Substitutions in an antibody Fv against ribonuclease VapC

The target is ribonuclease VapC from Rhodospirillales: MSVVIDASVTLAWLFPEEKDDAIDTLWDRIITEGAVAPALWSLEVTNALLMAERRRRVTADEVAGFISQLGRVDVTLVAPPLPADTHLIVMLARAHRLTIYDAAYLALAHSRDLPLASLDAELIAAAKAIRVPVLPA

The starting Fv, numbered sequentially along each chain: VH: EVKLEESGGGLVQPGRSMKLSCVASGFEFSNYYMNWVRQSPEKGLEWIAQIKPKSLSYETYYSDSVKGRFTISRDDSKSSVYLQMKNLRSEDMGIYYCTWNSRNSDNWGQGTSVTVSS VL: DVVMTQTPLSLPVSLGDQASISCRSSQSLLEDDGSSLLHWYLQKPGQSPKLLIHRVSNRASGVPDRFSGSGSGTDFTLKISRVEAEDLGVYFCSQRGNIPITFGGGTKLELK

A model of the two together, with the target as the first chain:
């Protein structure tokens, strides 16, 4: 069973001070079963790692280690839709006051009938409103 | 229940050395960062040092005020973190806490007092 | 270094009053994901600091709902809707988004 992952749940797994038992359990499943994400996910995670380095929370060697750790997970990246096919993303962004970027994660989970793994409160609330299952519970 | 217990403080002359210890329980110690924070009347709360877990190669970070004089270390088999303080100065005087945090938790020990007699 | 400035330094209250404590950072604490690693602590006399609020607005376990946190960017506020005797002590804000980790100077909540 695949799951849609966002940057928030990924970073909580990578950063020791941001995780707990529920995150570890979820990622044990993800490592075994793989995950799905919009293609922008890779840039969002990499940007967050670079910002942590710029804020001196991590070193360049640690960033390289996090990228290597992510490389062990089978994440299927989904290309962004053509502009003409963005109706669901735009609708969800308007209805739930999400950025287009956050709405892309929700739209992918909804259209693929997959649960959404996220720690972003606004995204979680939107997922529940349209009955997309959220992990961790 | 998370417990952090510092020890090793006391009276010390300027220029001398002292080693603080902290024993932790109630969480998976080896997976987490550990920090030392001190409190003094003059400077309030001041972060001193951090040590990363083994998964991050035990990397260490220091405030500029102690860099080169203090060394943080850990022994995961004893669930313990240490602060070796060399060349102590009067401005190092205060209460030293070890601290731990996860996403939703943040715990401090009771502290150990360091007095630097001039 | 990110400087954290708290006001007021002392806040005299009567029990049952509302209380409001301000914390301002010298640079934005806003992360790319819209969050901020801004925390609030209470230190009661003779005790170590204890977490009240993490990430601006999330109450720690066991913290009553009369405590609330808000703010964004550089300006953050801790509010107590009805002060009780166990709320007296020194409140600190702290940021962890940048090394070094830095703390505010403290606000003493005390009886008039």
């Amino acid at each position: 069973m695949s799951v849609v992952i966002d940057a928030s749940v990924t970073l909580a797994w990578l950063f020791p001070e941001e995780k707990d038992d529920a995150i570890d359990t979820l990622w044990d499943r993800i490592i075994t079963e793989g995950a799905v994400a919009p293609a922008l996910w890779s840039l969002e995670v990499t940007n967050a790692l670079l910002m942590a380095e710029r804020r001196r929370r991590v070193t360049a060697d640690e960033v390289a280690g996090f990228i290597s750790q992510l490389g062990r997970v089978d994440v299927t990246l989904v290309a962004p839709p053509l502009p003409a096919d963005t109706h669901l993303i735009v609708m969800l962004a308007r209805a739930h006051r999400l950025t287009i970027y956050d709405a892309a994660y929700l739209a992918l989970a909804h259209s693929r009938d997959l649960p959404l793994a996220s720690l972003d409160a606004e995204l979680i609330a939107a997922a529940k409103a349209i009955r997309v299952p959220v992990l961790p519970a | 229940e998370v417990k952090l217990e510092e020890s090793g403080g006391g009276l010390v002359q300027p220029g001398r050395s002292m080693k603080l210890s902290c024993v932790a329980s109630g969480f998976e110690f080896s997976n987490y960062y550990m920090n030392w924070v001190r409190q003094s009347p003059e400077k309030g709360l001041e972060w001193i040092a951090q040590i990363k877990p083994k998964s991050l190669s035990y990397e260490t970070y220091y405030s500029d005020s102690v860099k080169g004089r203090f060394t943080i270390s850990r022994d995961d088999s004893k669930s313990s973190v240490y602060l070796q303080m060399k060349n102590l100065r009067s401005e190092d005087m205060g209460i030293y806490y070890c601290t731990w945090n996860s996403r939703n938790s943040d715990n401090w020990g009771q502290g150990t007092s360091v007095t630097v007699s001039s | 270094d990110v400087v954290m400035t708290q006001t007021p330094l002392s806040l005299p209250v009567s029990l049952g009053d509302q209380a409001s404590i301000s914390c301002r950072s010298s640079q934005s604490l806003l992360e790319d994901d819209g969050s901020s690693l801004l925390h609030w602590y209470l230190q009661k006399p003779g005790q170590s600091p204890k977490l009240l609020i993490h990430r601006v607005s999330n109450r720690a376990s066991g913290v009553p709902d009369r405590f609330s946190g808000s703010g964004s960017g550089t300006d953050f506020t801790l509010k107590i809707s009805r002060v009780e005797a166990e709320d007296l002590g020194v409140y600190f804000c702290s940021q962890r988004g940048n090394i070094p980790i830095t703390f505010g100077g403290g606000t003493k909540l005390e009886l008039k």

All structures and binding changes here are computational predictions, and none has been confirmed by measurement.

1. The first design is VL G97→A, in CDR-L3, where the glycine only grazes target R55 and R57. Relative to the parent sequence, here the starting Fv, it is likely detrimental to binding. The model cannot place this variant reliably, so there are no new contacts to read. The loop may lack room for even a methyl group, or need a backbone conformation that favors glycine.

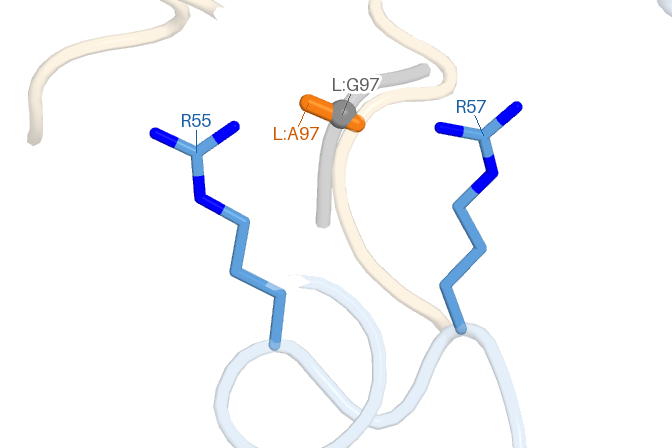
VL G97→A beside target R55 and R57, with the old side chain in gray, the new one in orange and target residues in blue. Throughout, dashed lines are the polar contacts of just the one model drawn; the text counts only contacts that most of the models share.

2. VH K52→D changes a CDR-H2 lysine that forms a salt bridge with target E62 and hydrogen-bonds to the backbone of target R57. Per the model, it probably impairs recognition of the target. No trustworthy pose emerges. Aspartate cannot donate that hydrogen bond and would put negative charge near a glutamate, which plausibly explains the loss.

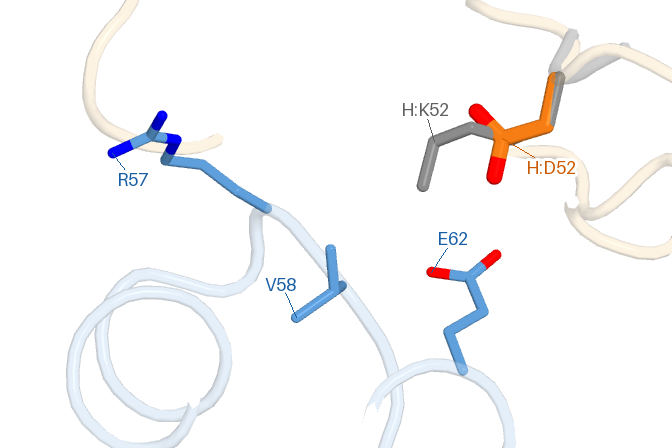
VH K52→D, laid onto the parent's pose, with target R57, V58 and E62.

3. VH Y32→W replaces a CDR-H1 tyrosine that lightly brushes target P16 and K19. Bottom line: poorer predicted binding. The binding mode becomes uncertain, and such faint original contacts do not explain why. The larger indole might disturb the loop next to VH Y33, which packs against target P16 and E17.

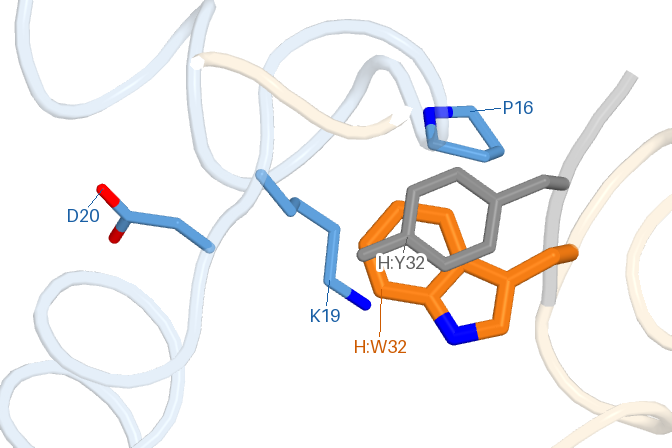
VH Y32→W with target P16, K19 and D20.

4. VH Y32→H puts a smaller, more polar ring in place of the same tyrosine near target P16 and K19. It is likely detrimental to binding compared with the parent sequence. Again the complex cannot be modelled with confidence. Excess bulk cannot account for both replacements, so tyrosine's particular shape or hydroxyl may matter.

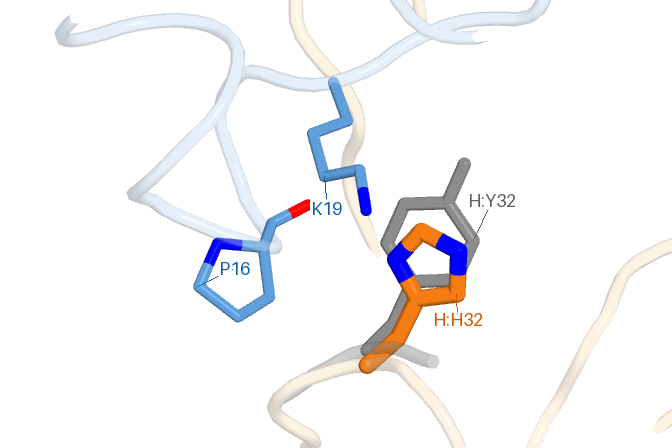
VH Y32→H with target P16 and K19.

5. VL G97→D introduces an acid at the glycine lying at the edge of target R55 and R57. The model suggests that it impairs recognition. It yields no dependable pose, and so no evidence of a salt bridge to either arginine. As with alanine, the difficulty may be having a side chain here at all.

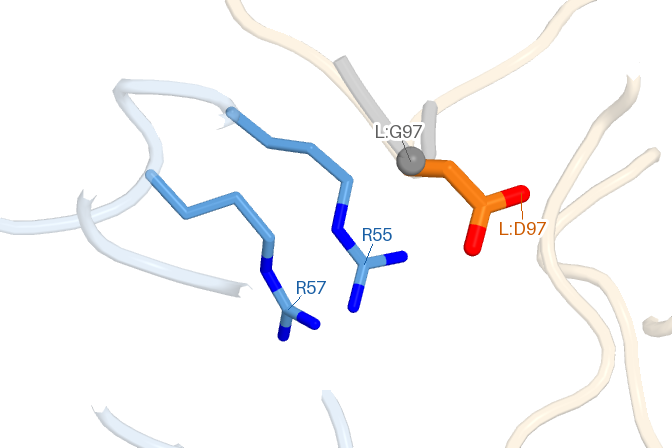
VL G97→D with target R55 and R57.

6. VH N101→T alters a CDR-H3 asparagine that has only marginal contact with target E17. The bottom line is weaker predicted binding. The variant's placement is unresolved, and the contacts offer little explanation. Threonine branches close to the backbone and might reshape the loop carrying VH R103, which pairs with target E18.

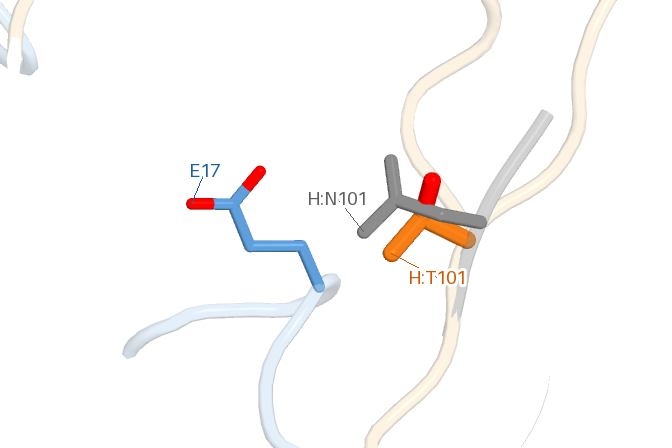
VH N101→T with target E17.

7. VL G97→F tries an aromatic ring at the glycine skirting target R55 and R57. Relative to the parent sequence, it is likely to harm binding. The model settles on no convincing arrangement. Aromatic rings can stack against arginine, but presumably this position cannot accommodate one.

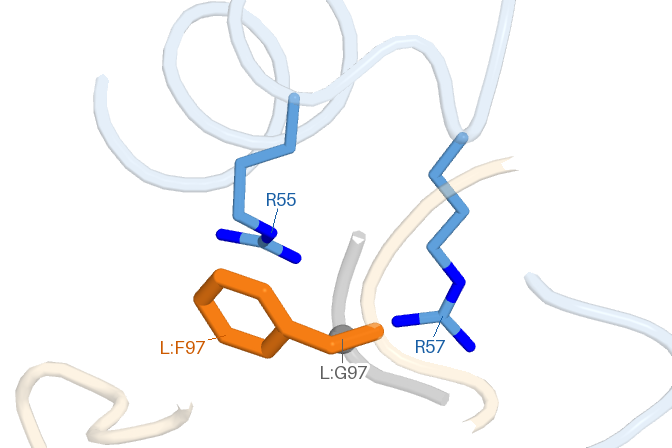
VL G97→F with target R55 and R57.

8. VH N104→G removes a CDR-H3 side chain that just reaches target D20. Per the model, recognition probably suffers. There is no reliable pose to inspect, and losing so slight a contact is a thin explanation. Glycine could make the loop too flexible immediately after VH R103.

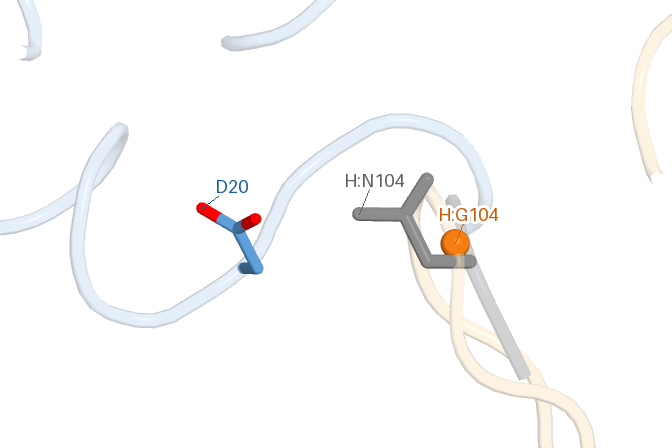
VH N104→G with target D20.

9. VL N98→Y changes a CDR-L3 asparagine that rests against target R55. Bottom line: improved predicted binding. The tyrosine keeps that packing and adds a hydrogen bond to the same arginine, whose long, flat-tipped side chain probably suits a broad ring with a polar group. Elsewhere, the salt bridge between VL R55 and target E18 disappears, apparently an affordable loss. The substitution is carried into the parent sequence.

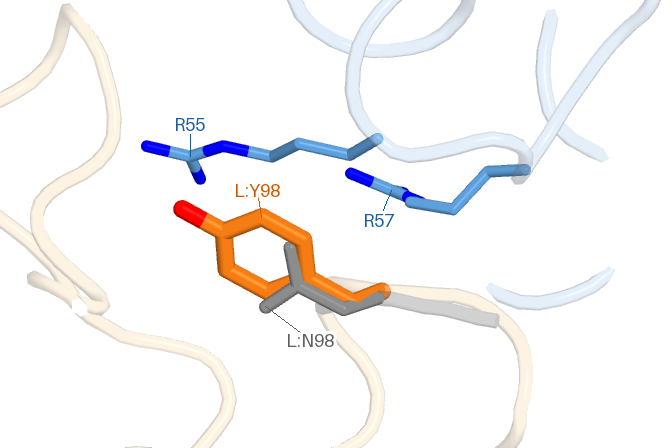
VL N98→Y with target R55 and R57.

10. VL D32→Y replaces a CDR-L1 aspartate that hydrogen-bonds to target N47. It is likely beneficial for binding relative to the updated parent sequence. The tyrosine gives up that bond, but packs against target A7, L11 and A48 and hydrogen-bonds to the backbone of target S8. These helical residues offer a largely nonpolar patch, which a ring can probably cover better than a short, charged side chain. This substitution is kept too.

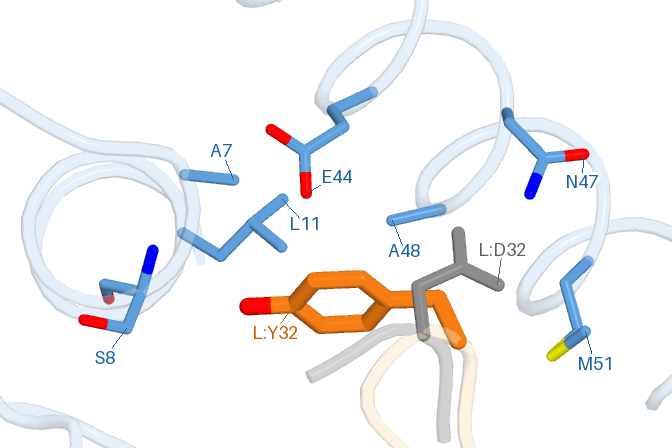
VL D32→Y with target A7, S8, L11, E44, N47, A48 and M51.

11. VL Y98→S shrinks the tyrosine that packs against and hydrogen-bonds to target R55. According to the model, it probably impairs recognition. Serine still touches that arginine but loses the hydrogen bond. Target R57 also loses its salt bridge with VL E31 and its packing with VL I99, while target R56 gains a salt bridge with VL D1 and a hydrogen bond with VL I99 involving the backbone. Those gains seem not to compensate. Since both asparagine and serine fare worse, tyrosine's size and reach probably matter, and it stays.

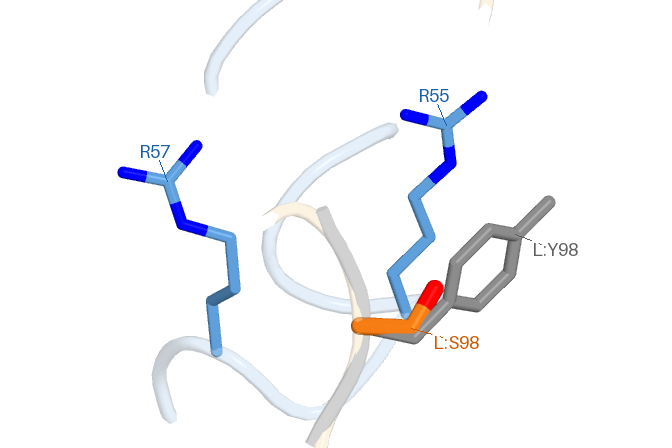
VL Y98→S with target R55 and R57.

12. VL G97→R places a long, positive side chain at the glycine that scarcely meets target R55 and R57. The bottom line is much poorer predicted binding. No credible pose is found. Small, acidic, aromatic and basic replacements have all lost ground, pointing to a need for glycine itself. Repulsion from the target arginines may explain why this loss is especially large.

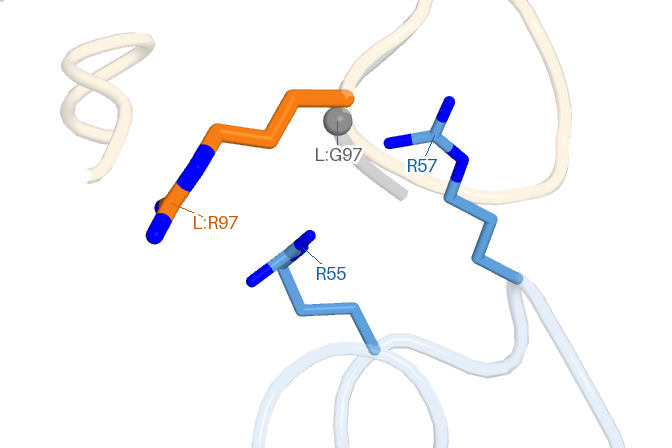
VL G97→R with target R55 and R57.

13. VL L29→I swaps a CDR-L1 leucine, in only glancing contact with target R55, for its isomer. It is likely neutral for binding relative to the parent sequence. Isoleucine remains just as peripheral, and although VL Y32 picks up packing against target M51, there is no clear net benefit. The position seems to tolerate either shape, and leucine is retained.

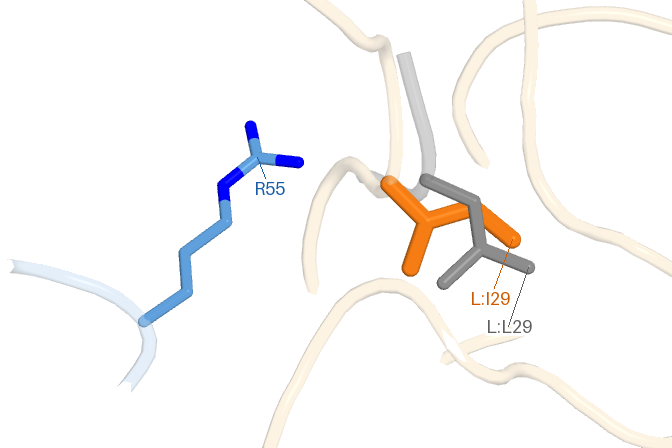
VL L29→I with target R55.

14. VL I99→M changes a CDR-L3 isoleucine that lies against target R56 and R57 and shares a backbone-to-backbone hydrogen bond with target R55. Per the model, it probably enhances recognition. Methionine preserves these interactions and adds a hydrogen bond to target R56 involving the backbone, while framework residue VL D1 forms a salt bridge with that arginine. An unbranched, flexible side chain may let the loops fit more closely. Similar R56 contacts appeared with VL Y98→S, so the advantage may lie in gaining them without giving up target R57. Methionine joins the parent sequence.

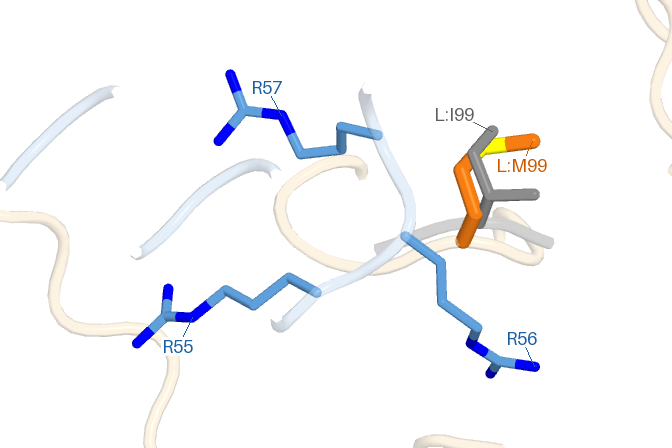
VL I99→M with target R55, R56 and R57.

15. VH Y32→G strips the ring from the CDR-H1 position that skims target P16, K19 and D20. Bottom line: predicted binding is poorer. Glycine makes no consistent contact with the target. Taken with tryptophan and histidine, this suggests that tyrosine supports the local loop shape, though its contacts alone do not establish that. The substitution is not adopted.

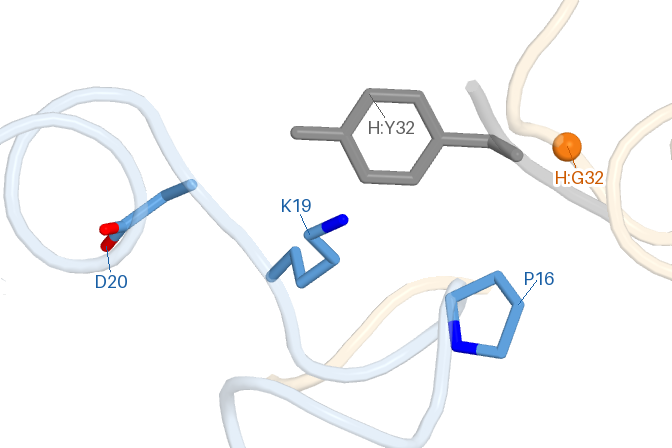
VH Y32→G with target P16, K19 and D20.

The best design overall combines VL D32→Y, N98→Y and I99→M with an unchanged VH. It is predicted to bind far better than the starting Fv, although confidence in its modelled interface is only moderate.

Its sequence is: VH: EVKLEESGGGLVQPGRSMKLSCVASGFEFSNYYMNWVRQSPEKGLEWIAQIKPKSLSYETYYSDSVKGRFTISRDDSKSSVYLQMKNLRSEDMGIYYCTWNSRNSDNWGQGTSVTVSS VL: DVVMTQTPLSLPVSLGDQASISCRSSQSLLEYDGSSLLHWYLQKPGQSPKLLIHRVSNRASGVPDRFSGSGSGTDFTLKISRVEAEDLGVYFCSQRGYMPITFGGGTKLELK

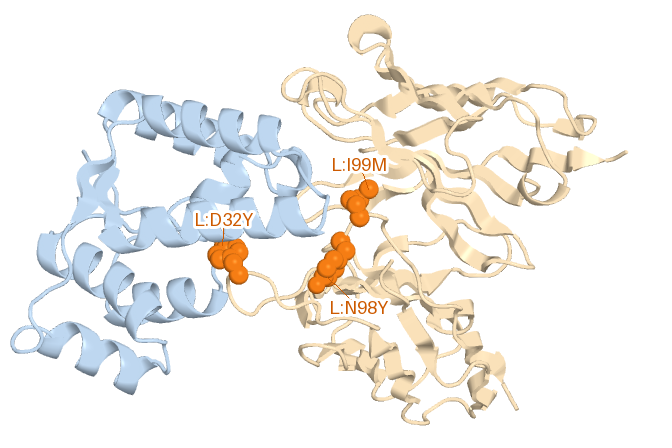
The whole final complex, with the target in pale blue, the Fv in pale orange and the side chains that differ from the start as orange spheres.

So what does this target want from a binder? The predictions favor close engagement of its R55, R56 and R57 stretch: tyrosine at VL 98 for packing and hydrogen bonding, flexible methionine at VL 99, and acids at VL E31 and VL D1 to pair with the arginines. They also favor tyrosine at VL 32, covering the nonpolar patch of target A7, L11 and A48 while bonding to the target S8 backbone.

On the VH side, the modelled interface uses positive side chains against target acids, with VH K52 meeting E62 and VH R103 meeting E18. VH Y33, P53 and L56 supply aromatic and nonpolar packing around target P16, and VH L56 also reaches target F66. Of these binder positions, only VH K52 was varied, so the case for the others rests on modelled contacts.

The predictions argue against an acid at VH 52, a small polar residue at VL 98, and replacing VL G97, especially with arginine. They also favor keeping VH Y32, N101 and N104: these residues hardly touch the target, yet every substitution tried there weakens predicted binding.